# Fitting a nanobody to a Mucor FHA domain protein

The starting design was a 112-residue nanobody modelled against an FHA domain-containing protein from Mucor, possibly just one domain of it. All structures and binding effects here were computational calls from a prediction model, not measurements.

Target sequence: MQRDTVIRFCILSNDILGEESPMVVDTIERELTPSTKIRLGRFTTITDENDIHLNSKVVSRRHAKVYVKKNKLLIMDTKSNFGTYVNGVRLAKKKQASLPRKLKSGDIVRIGKDFHGGVKENQRGVLMRIEIDPPASTAMMMTP

Starting nanobody: EVQLVESGGGLVQAGGSLRLSCVASGITVSIALLAWYRQPPGNERDWVATIIPKGIIYADSVKGRFTVSRDNAKNTLYLQMNSLEPEDTATYYCWDIRNNIWGQGTLVTVSS

Here is the predicted structure of the unmutated complex.
């Protein structure tokens, strides 16, 4: 069976619930096409334009976007307060938009950052493993 | 404090094998989110494998040749590399994803 190229945002648990708990707690799948544009952020009732909603206080309303341009899958931080991290490296300084960074299958993206010792528990950034499936055909599938 | 120490790198001929070790302290390998990455000379770090308690996910370039295992008693993560090729030449790192801690790396050189 032929299938389209997809990107999966595999949400990784920040908590370990027993020794057998799965580390992947949710998977958000989107078709990957030359016109793909995916906005990530916290839900808002008034001006919500996000395609993927991440329910955390450390996620900005307009946090990051993942998109295709010139046959490349790219991520940008869109002036988030607590940052977007790819493989542990923050893309831009606080409240500054980043330059585009290329995403590859297997990359670990964190949206926001962890806080400890605050008033509220579970102030954690959202960890996602990026999966592109099928990975070998991504450049071919994105060719106009 | 989390520390990761890689070892086992060296010079090997093409077609050969090496086993890398990542000894962890400050975390428990059996329940941690871990990864192997490699950095070829003059290039950025490339993903090799992601390790979660229920399984291991490999990059396509190493599937069938590289195998990850754990020794929980020694709190150690292993990377068995078989059928090595010159393009596998890189510094290999283990990474504690949650804490964002990298090891210092161990160099693997594959000669033709």
């Amino acid at each position: 069976m032929q299938r389209d190229t997809v990107i999966r945002f595999c949400i990784l648990s920040n908590d370990i619930l027993g020794e057998e708990s799965p580390m992947v707690v949710d998977t958000i799948e989107r078709e990957l096409t030359p016109s793909t544009k995916i906005r990530l952020g916290r839900f808002t009732t008034i001006t919500d334009e996000n395609d993927i909603h991440l329910n955390s206080k450390v996620v900005s309303r307009r946090h990051a976007k993942v998109y295709v341009k010139k046959n490349k899958l790219l991520i940008m931080d869109t002036k988030s307060n607590f940052g977007t991290y790819v493989n542990g490296v923050r893309l831009a300084k606080k409240k500054q938009a980043s330059l585009p960074r290329k995403l590859k299958s297997g990359d670990i993206v964190r949206i926001g950052k962890d806080f400890h010792g605050g008033v509220k528990e579970n102030q954690r950034g959202v960890l996602m493993r990026i999966e592109i499936d099928p990975p070998a055909s991504t450049a071919m599938m994105m060719t106009p | 404090e989390v520390q990761l120490v890689e070892s086992g790198g060296g010079l090997v001929q093409a077609g050969g094998s090496l086993r890398l070790s990542c000894v962890a302290s400050g975390i428990t390998v059996s329940i941690a989110l871990l990864a192997w990455y490699r950095q070829p000379p003059g290039n950025e770090r490339d993903w090799v494998a992601t390790i979660i308690p229920k399984g291991i996910i490999y990059a396509d370039s190493v599937k069938g040749r590289f195998t990850v295992s754990r020794d929980n008693a020694k709190n150690t993560l292993y990377l068995q590399m078989n059928s090595l090729e010159p393009e596998d030449t890189a510094t290999y790192y283990c990474w504690d994803i949650r804490n964002n801690i990298w090891g210092q790396g161990t160099l693997v050189t594959v000669s033709s």

Numbering runs sequentially along each chain, without an antibody scheme. The nanobody's CDR3 lay across the target's strands and loops: W95 and I97 rested on target I108, while R98 and N100 made hydrogen bonds on either side. CDR1 touched target L12, and CDR2 leaned on target R129. In the framework, Y37 hydrogen-bonded to target N87, W47 covered target S105 and G106, and D46 formed a salt bridge with target K104.

Each candidate added mutations to the working design, the best so far, and was compared with it.

## The CDR1 and CDR2 contacts

The first candidate, L33Q, was predicted to bind worse. The nanobody's L33 had packed against target L12, and with glutamine the model could not place the binder confidently. A polar amide may be a poor partner for leucine.

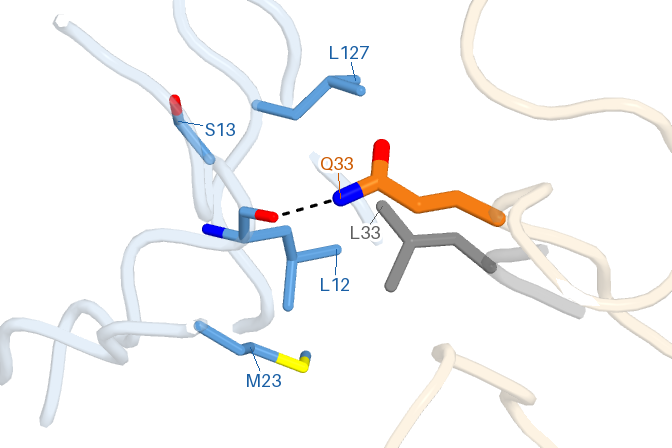
L33Q near target L12 and L127, with the old side chain gray, the new one orange and target residues blue. Only one of the repeated predictions is pictured each time, with dashes for its possible hydrogen bonds; a bond that most other predictions lack is treated as absent in the text.

K54E/I57D, in CDR2, also lowered predicted binding. K54 had no stable contact, while I57 had lain against target R129. Aspartate might in principle pair with that arginine, but no reliable pose emerged, and neither mutation was tested alone.

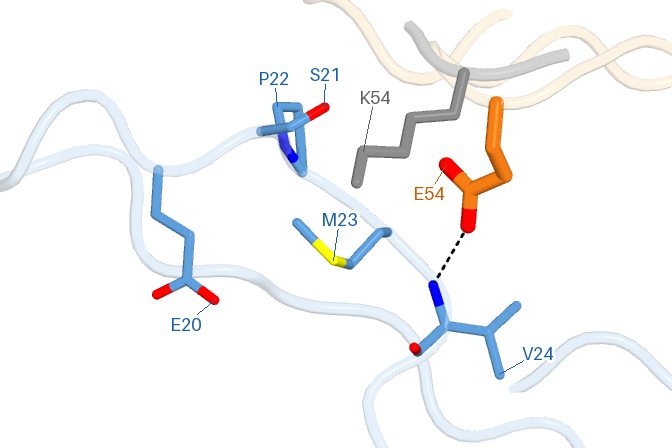
K54E beside the target stretch from E20 to V24.

## CDR3 and the neighbouring CDR1

W95I/R98Q was predicted to bind worse. W95 had covered target N87 and I108, and R98 had hydrogen-bonded to target S13, N14 and R110. Both replacements were smaller, so lost reach may explain why the complex became uncertain.

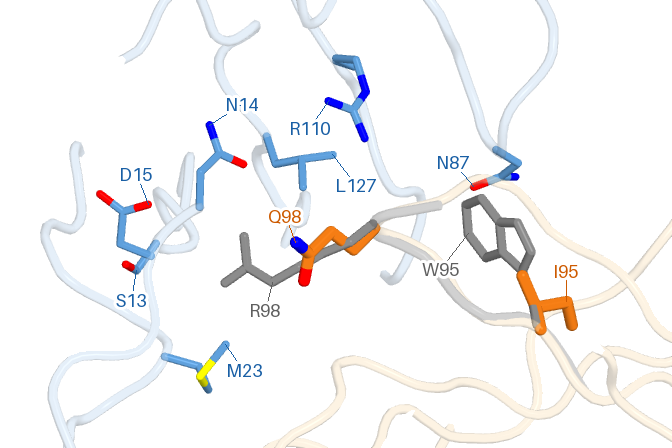
W95I/R98Q laid onto the earlier pose, near target N14, N87 and R110.

Pairing L33F with W95I gave weaker predicted binding too. This put a ring where leucine had met target L12 and removed one from target N87 and I108. Both positions stayed hydrophobic, yet the model found no convincing arrangement.

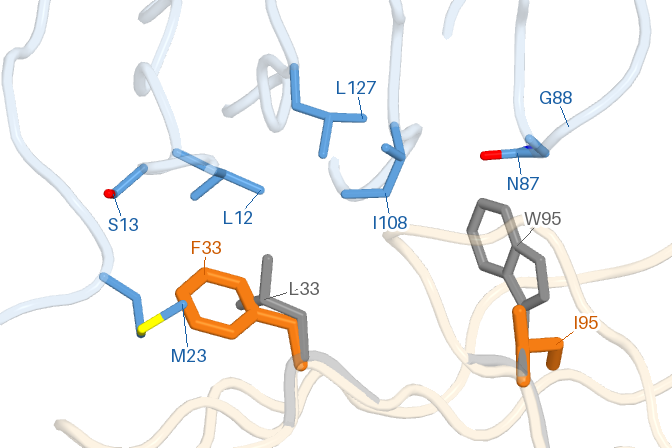
L33F/W95I laid onto the earlier pose, near target L12, N87 and I108.

L33F alone was likewise predicted to bind worse, again without a dependable pose. Phenylalanine may be the wrong shape for leucine's place beside target L12. Since it was enough to hurt, the previous candidate said little about W95I.

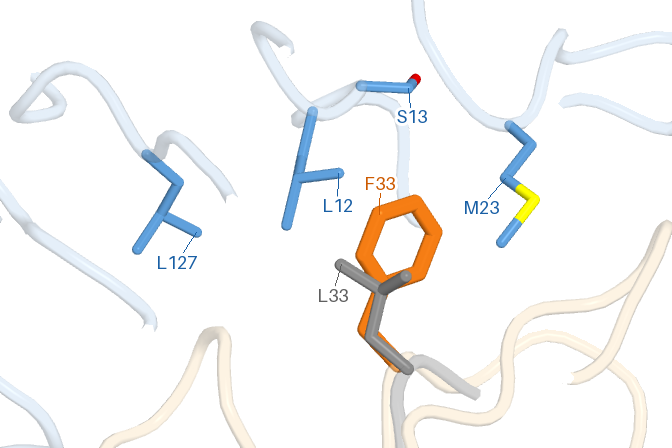
L33F with target L12, S13, M23 and L127.

For R98L/N100F, the prediction was worse binding. Neither hydrophobic side chain could donate hydrogen bonds, which perhaps mattered where R98 had met target S13 and N14 and N100 had met the backbone of target G88. The binder's placement became unclear.

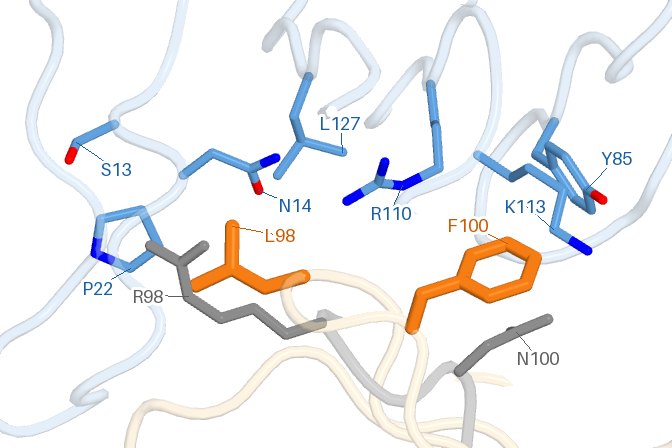
R98L/N100F near target S13, N14, Y85 and R110.

I31V/N100L was also expected to bind worse and yielded no trustworthy pose. I31 had no lasting target contact, making the loss of N100's amide beside target G88 the likelier cause, though this was not isolated. The starting nanobody remained the working design.

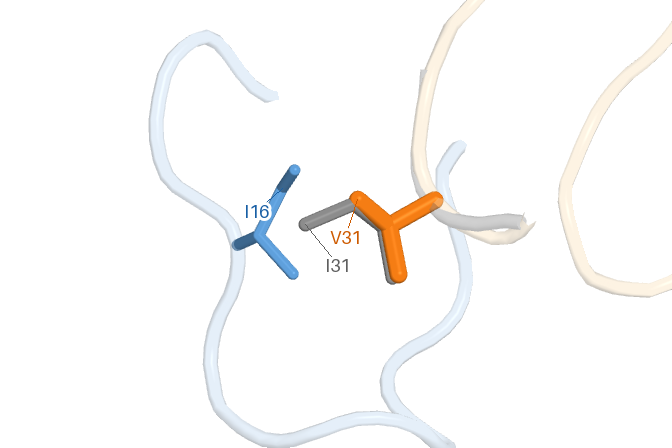
I31V laid onto the earlier pose, beside target I16.

## Positions 31 and 52

I31K/I52D was predicted to bind better and became the working design. Neither isoleucine had held a steady contact. Now K31 grazed target I16, and D52 and I57 packed against target M23. Meanwhile, L33, W47 and T50 lost their packing on target L12, S105 and R129, respectively. The binder seemed to have shifted, and no new charge pairing explained the gain.

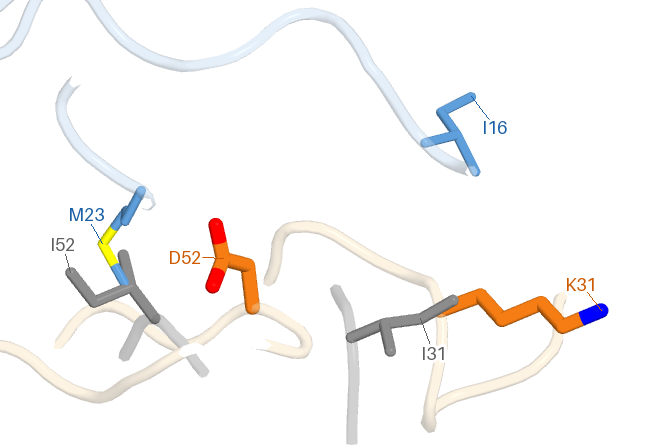
I31K/I52D with target I16 and M23.

D52V came out worse in predicted binding. D52 had rested on target M23, and although valine might seem a natural neighbour for methionine, the pose became uncertain. The contacts offered no clear reason.

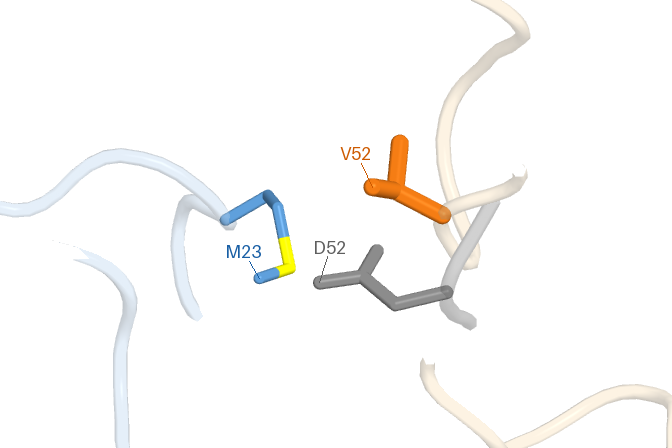
D52V beside target M23.

## The CDR3 arginine

R98G/N100Q was predicted to bind far worse, with no settled pose. In the working design, R98 hydrogen-bonded to the backbone of target S13 and packed on target N14 and I16. Glycine removed that side chain and probably loosened the loop, while glutamine lengthened the amide that had met target G88.

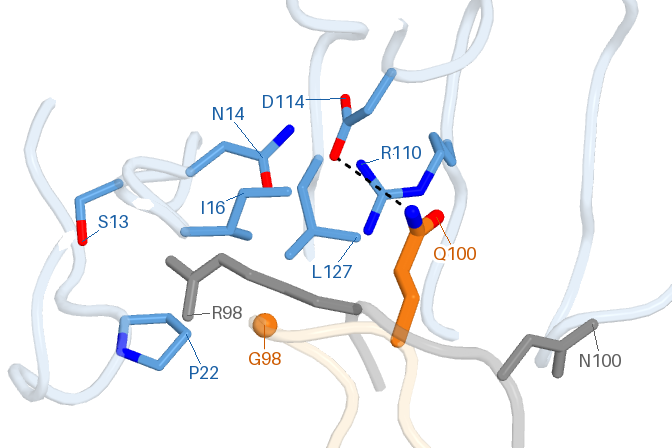
R98G/N100Q near target S13, N14, I16 and R110.

The single mutation R98N reduced predicted binding. Arginine had sat close to the like charge of target R124, so a neutral residue could have brought relief. But asparagine only brushed target S13, N14, R124 and their neighbours. Arginine's reach and hydrogen bonding apparently outweighed any repulsion.

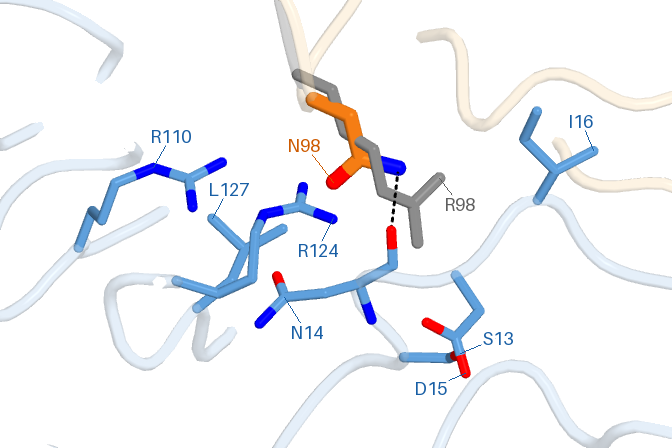
R98N among target S13, N14, R110 and R124.

## The hydrophobic strand surface

L33F/I97F was predicted to bind worse. L33 now only skimmed target L12 and L127, whereas I97 packed on target I108 and L127. The two rings left the placement unresolved, possibly through crowding, but L33F had already hurt alone in the starting design.

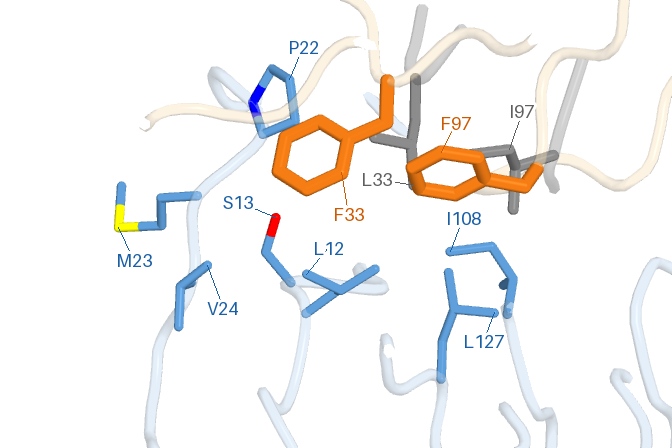
L33F/I97F near target L12, I108 and L127.

With L33V, predicted binding was far worse and no pose was convincing. Leucine's faint contacts with target L12 and L127 hardly accounted for this. With glutamine, phenylalanine and valine all disfavored, leucine's particular shape may have supported the nanobody's own loops.

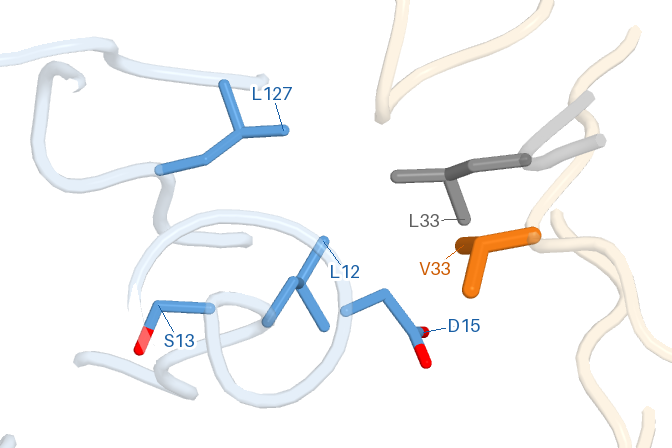
L33V with target L12, S13, D15 and L127.

T50H was predicted to bind better and was carried forward. Threonine had touched target M23. Histidine instead packed on target G106, I108 and R129 and hydrogen-bonded to the G106 backbone. Its flat, polar ring plausibly suited this mix of hydrocarbon and exposed backbone.

The nanobody's R98 also gained a backbone hydrogen bond to target R110. In exchange, Y37 and R45 lost hydrogen bonds to target G106 and K104, respectively, and W47 left target R129.

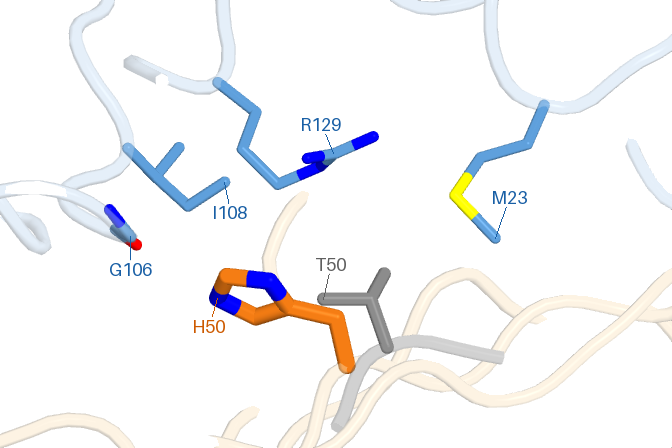
T50H with target M23, G106, I108 and R129.

## CDR2 and the target's arginines

I57V/R98D was predicted to bind far worse. At position 57, either residue only grazed target R129. D98 formed a salt bridge with target R110, kept the backbone bond to it and packed on target N14. However, arginine's bond to target S13 and packing on target L127 disappeared, as did I97's backbone bond to target R110. Complementary charge apparently could not replace reach, although I57V may have contributed.

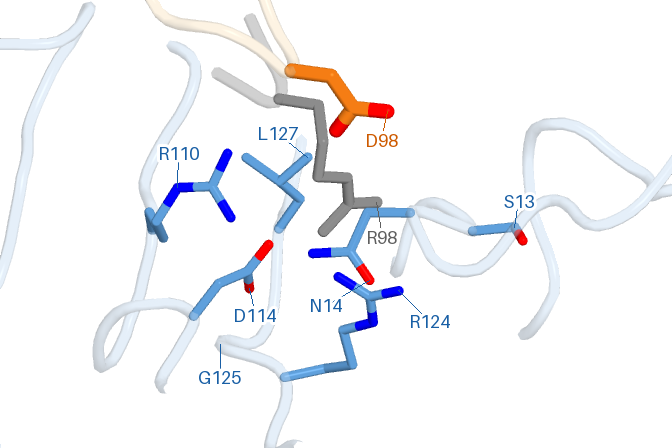
R98D among target S13, N14, R110 and L127.

D52I/G55S was predicted to bind better and became the working design. The restored I52 packed on target L12, a natural hydrophobic pairing, where aspartate had touched target M23. Position 55 had no steady contact before or after.

H50 traded its hydrogen bond to target G106 for one to target R129, R98 traded the backbone of target S13 for that of G125, and I97 lost its packing on target I108. Neither mutation could be credited alone. Isoleucine's return in an improved design suggested that position 52 depended on its surroundings, which now included H50.

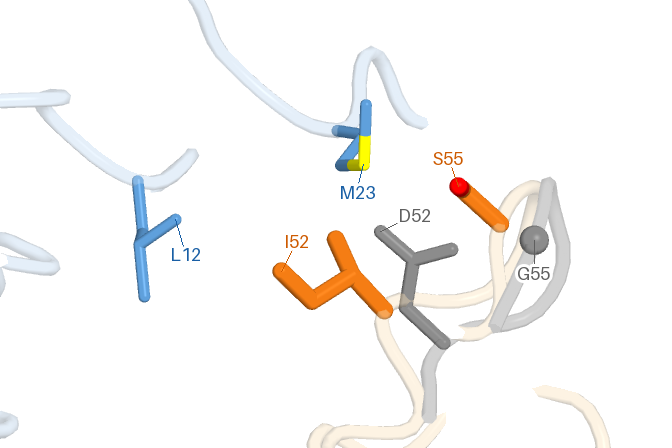
D52I/G55S with target L12 and M23.

## The whole interface

That candidate was the best overall. It differed from the start by I31K/T50H/G55S, had a confidently modelled interface and was predicted to bind far better than the starting nanobody.

Final nanobody: EVQLVESGGGLVQAGGSLRLSCVASGITVSKALLAWYRQPPGNERDWVAHIIPKSIIYADSVKGRFTVSRDNAKNTLYLQMNSLEPEDTATYYCWDIRNNIWGQGTLVTVSS

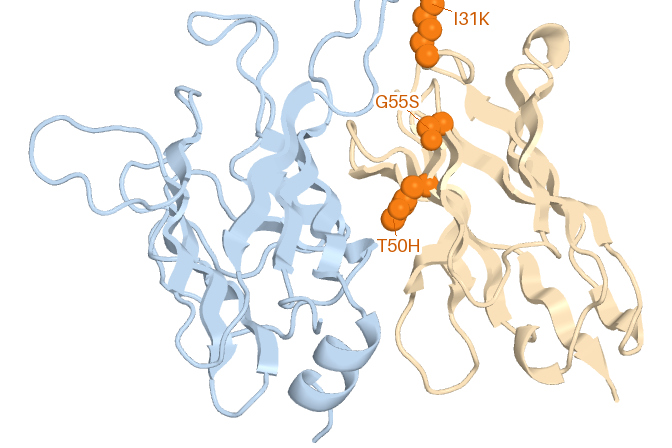
The final complex, with the target pale blue, the binder pale orange and side chains that differ from the start as orange spheres.

For this target, the predictions favored hydrophobic cover over the strands, with polar contacts around it. The binder's W95 lay on target N87, G88 and I108, I97 on target L127, I52 on target L12, and I57 on target R129. Histidine at binder position 50, the only improvement traced to a single mutation, supplied both packing and a hydrogen bond.

Around that patch, the predictions favored a long, hydrogen-bonding arginine at binder position 98, which reached target N14 and G125 and formed a salt bridge with target D114. The short amide of N100 met the backbone of target G88, though it was only ever changed in pairs. The framework's Y37, W47 and D46, never mutated, engaged target N87, G106 and K104, respectively.

The predictions argued against replacing the binder's L33, even with another hydrophobic residue, and against shortening R98 or reversing its charge simply because target R110 and R124 lay nearby.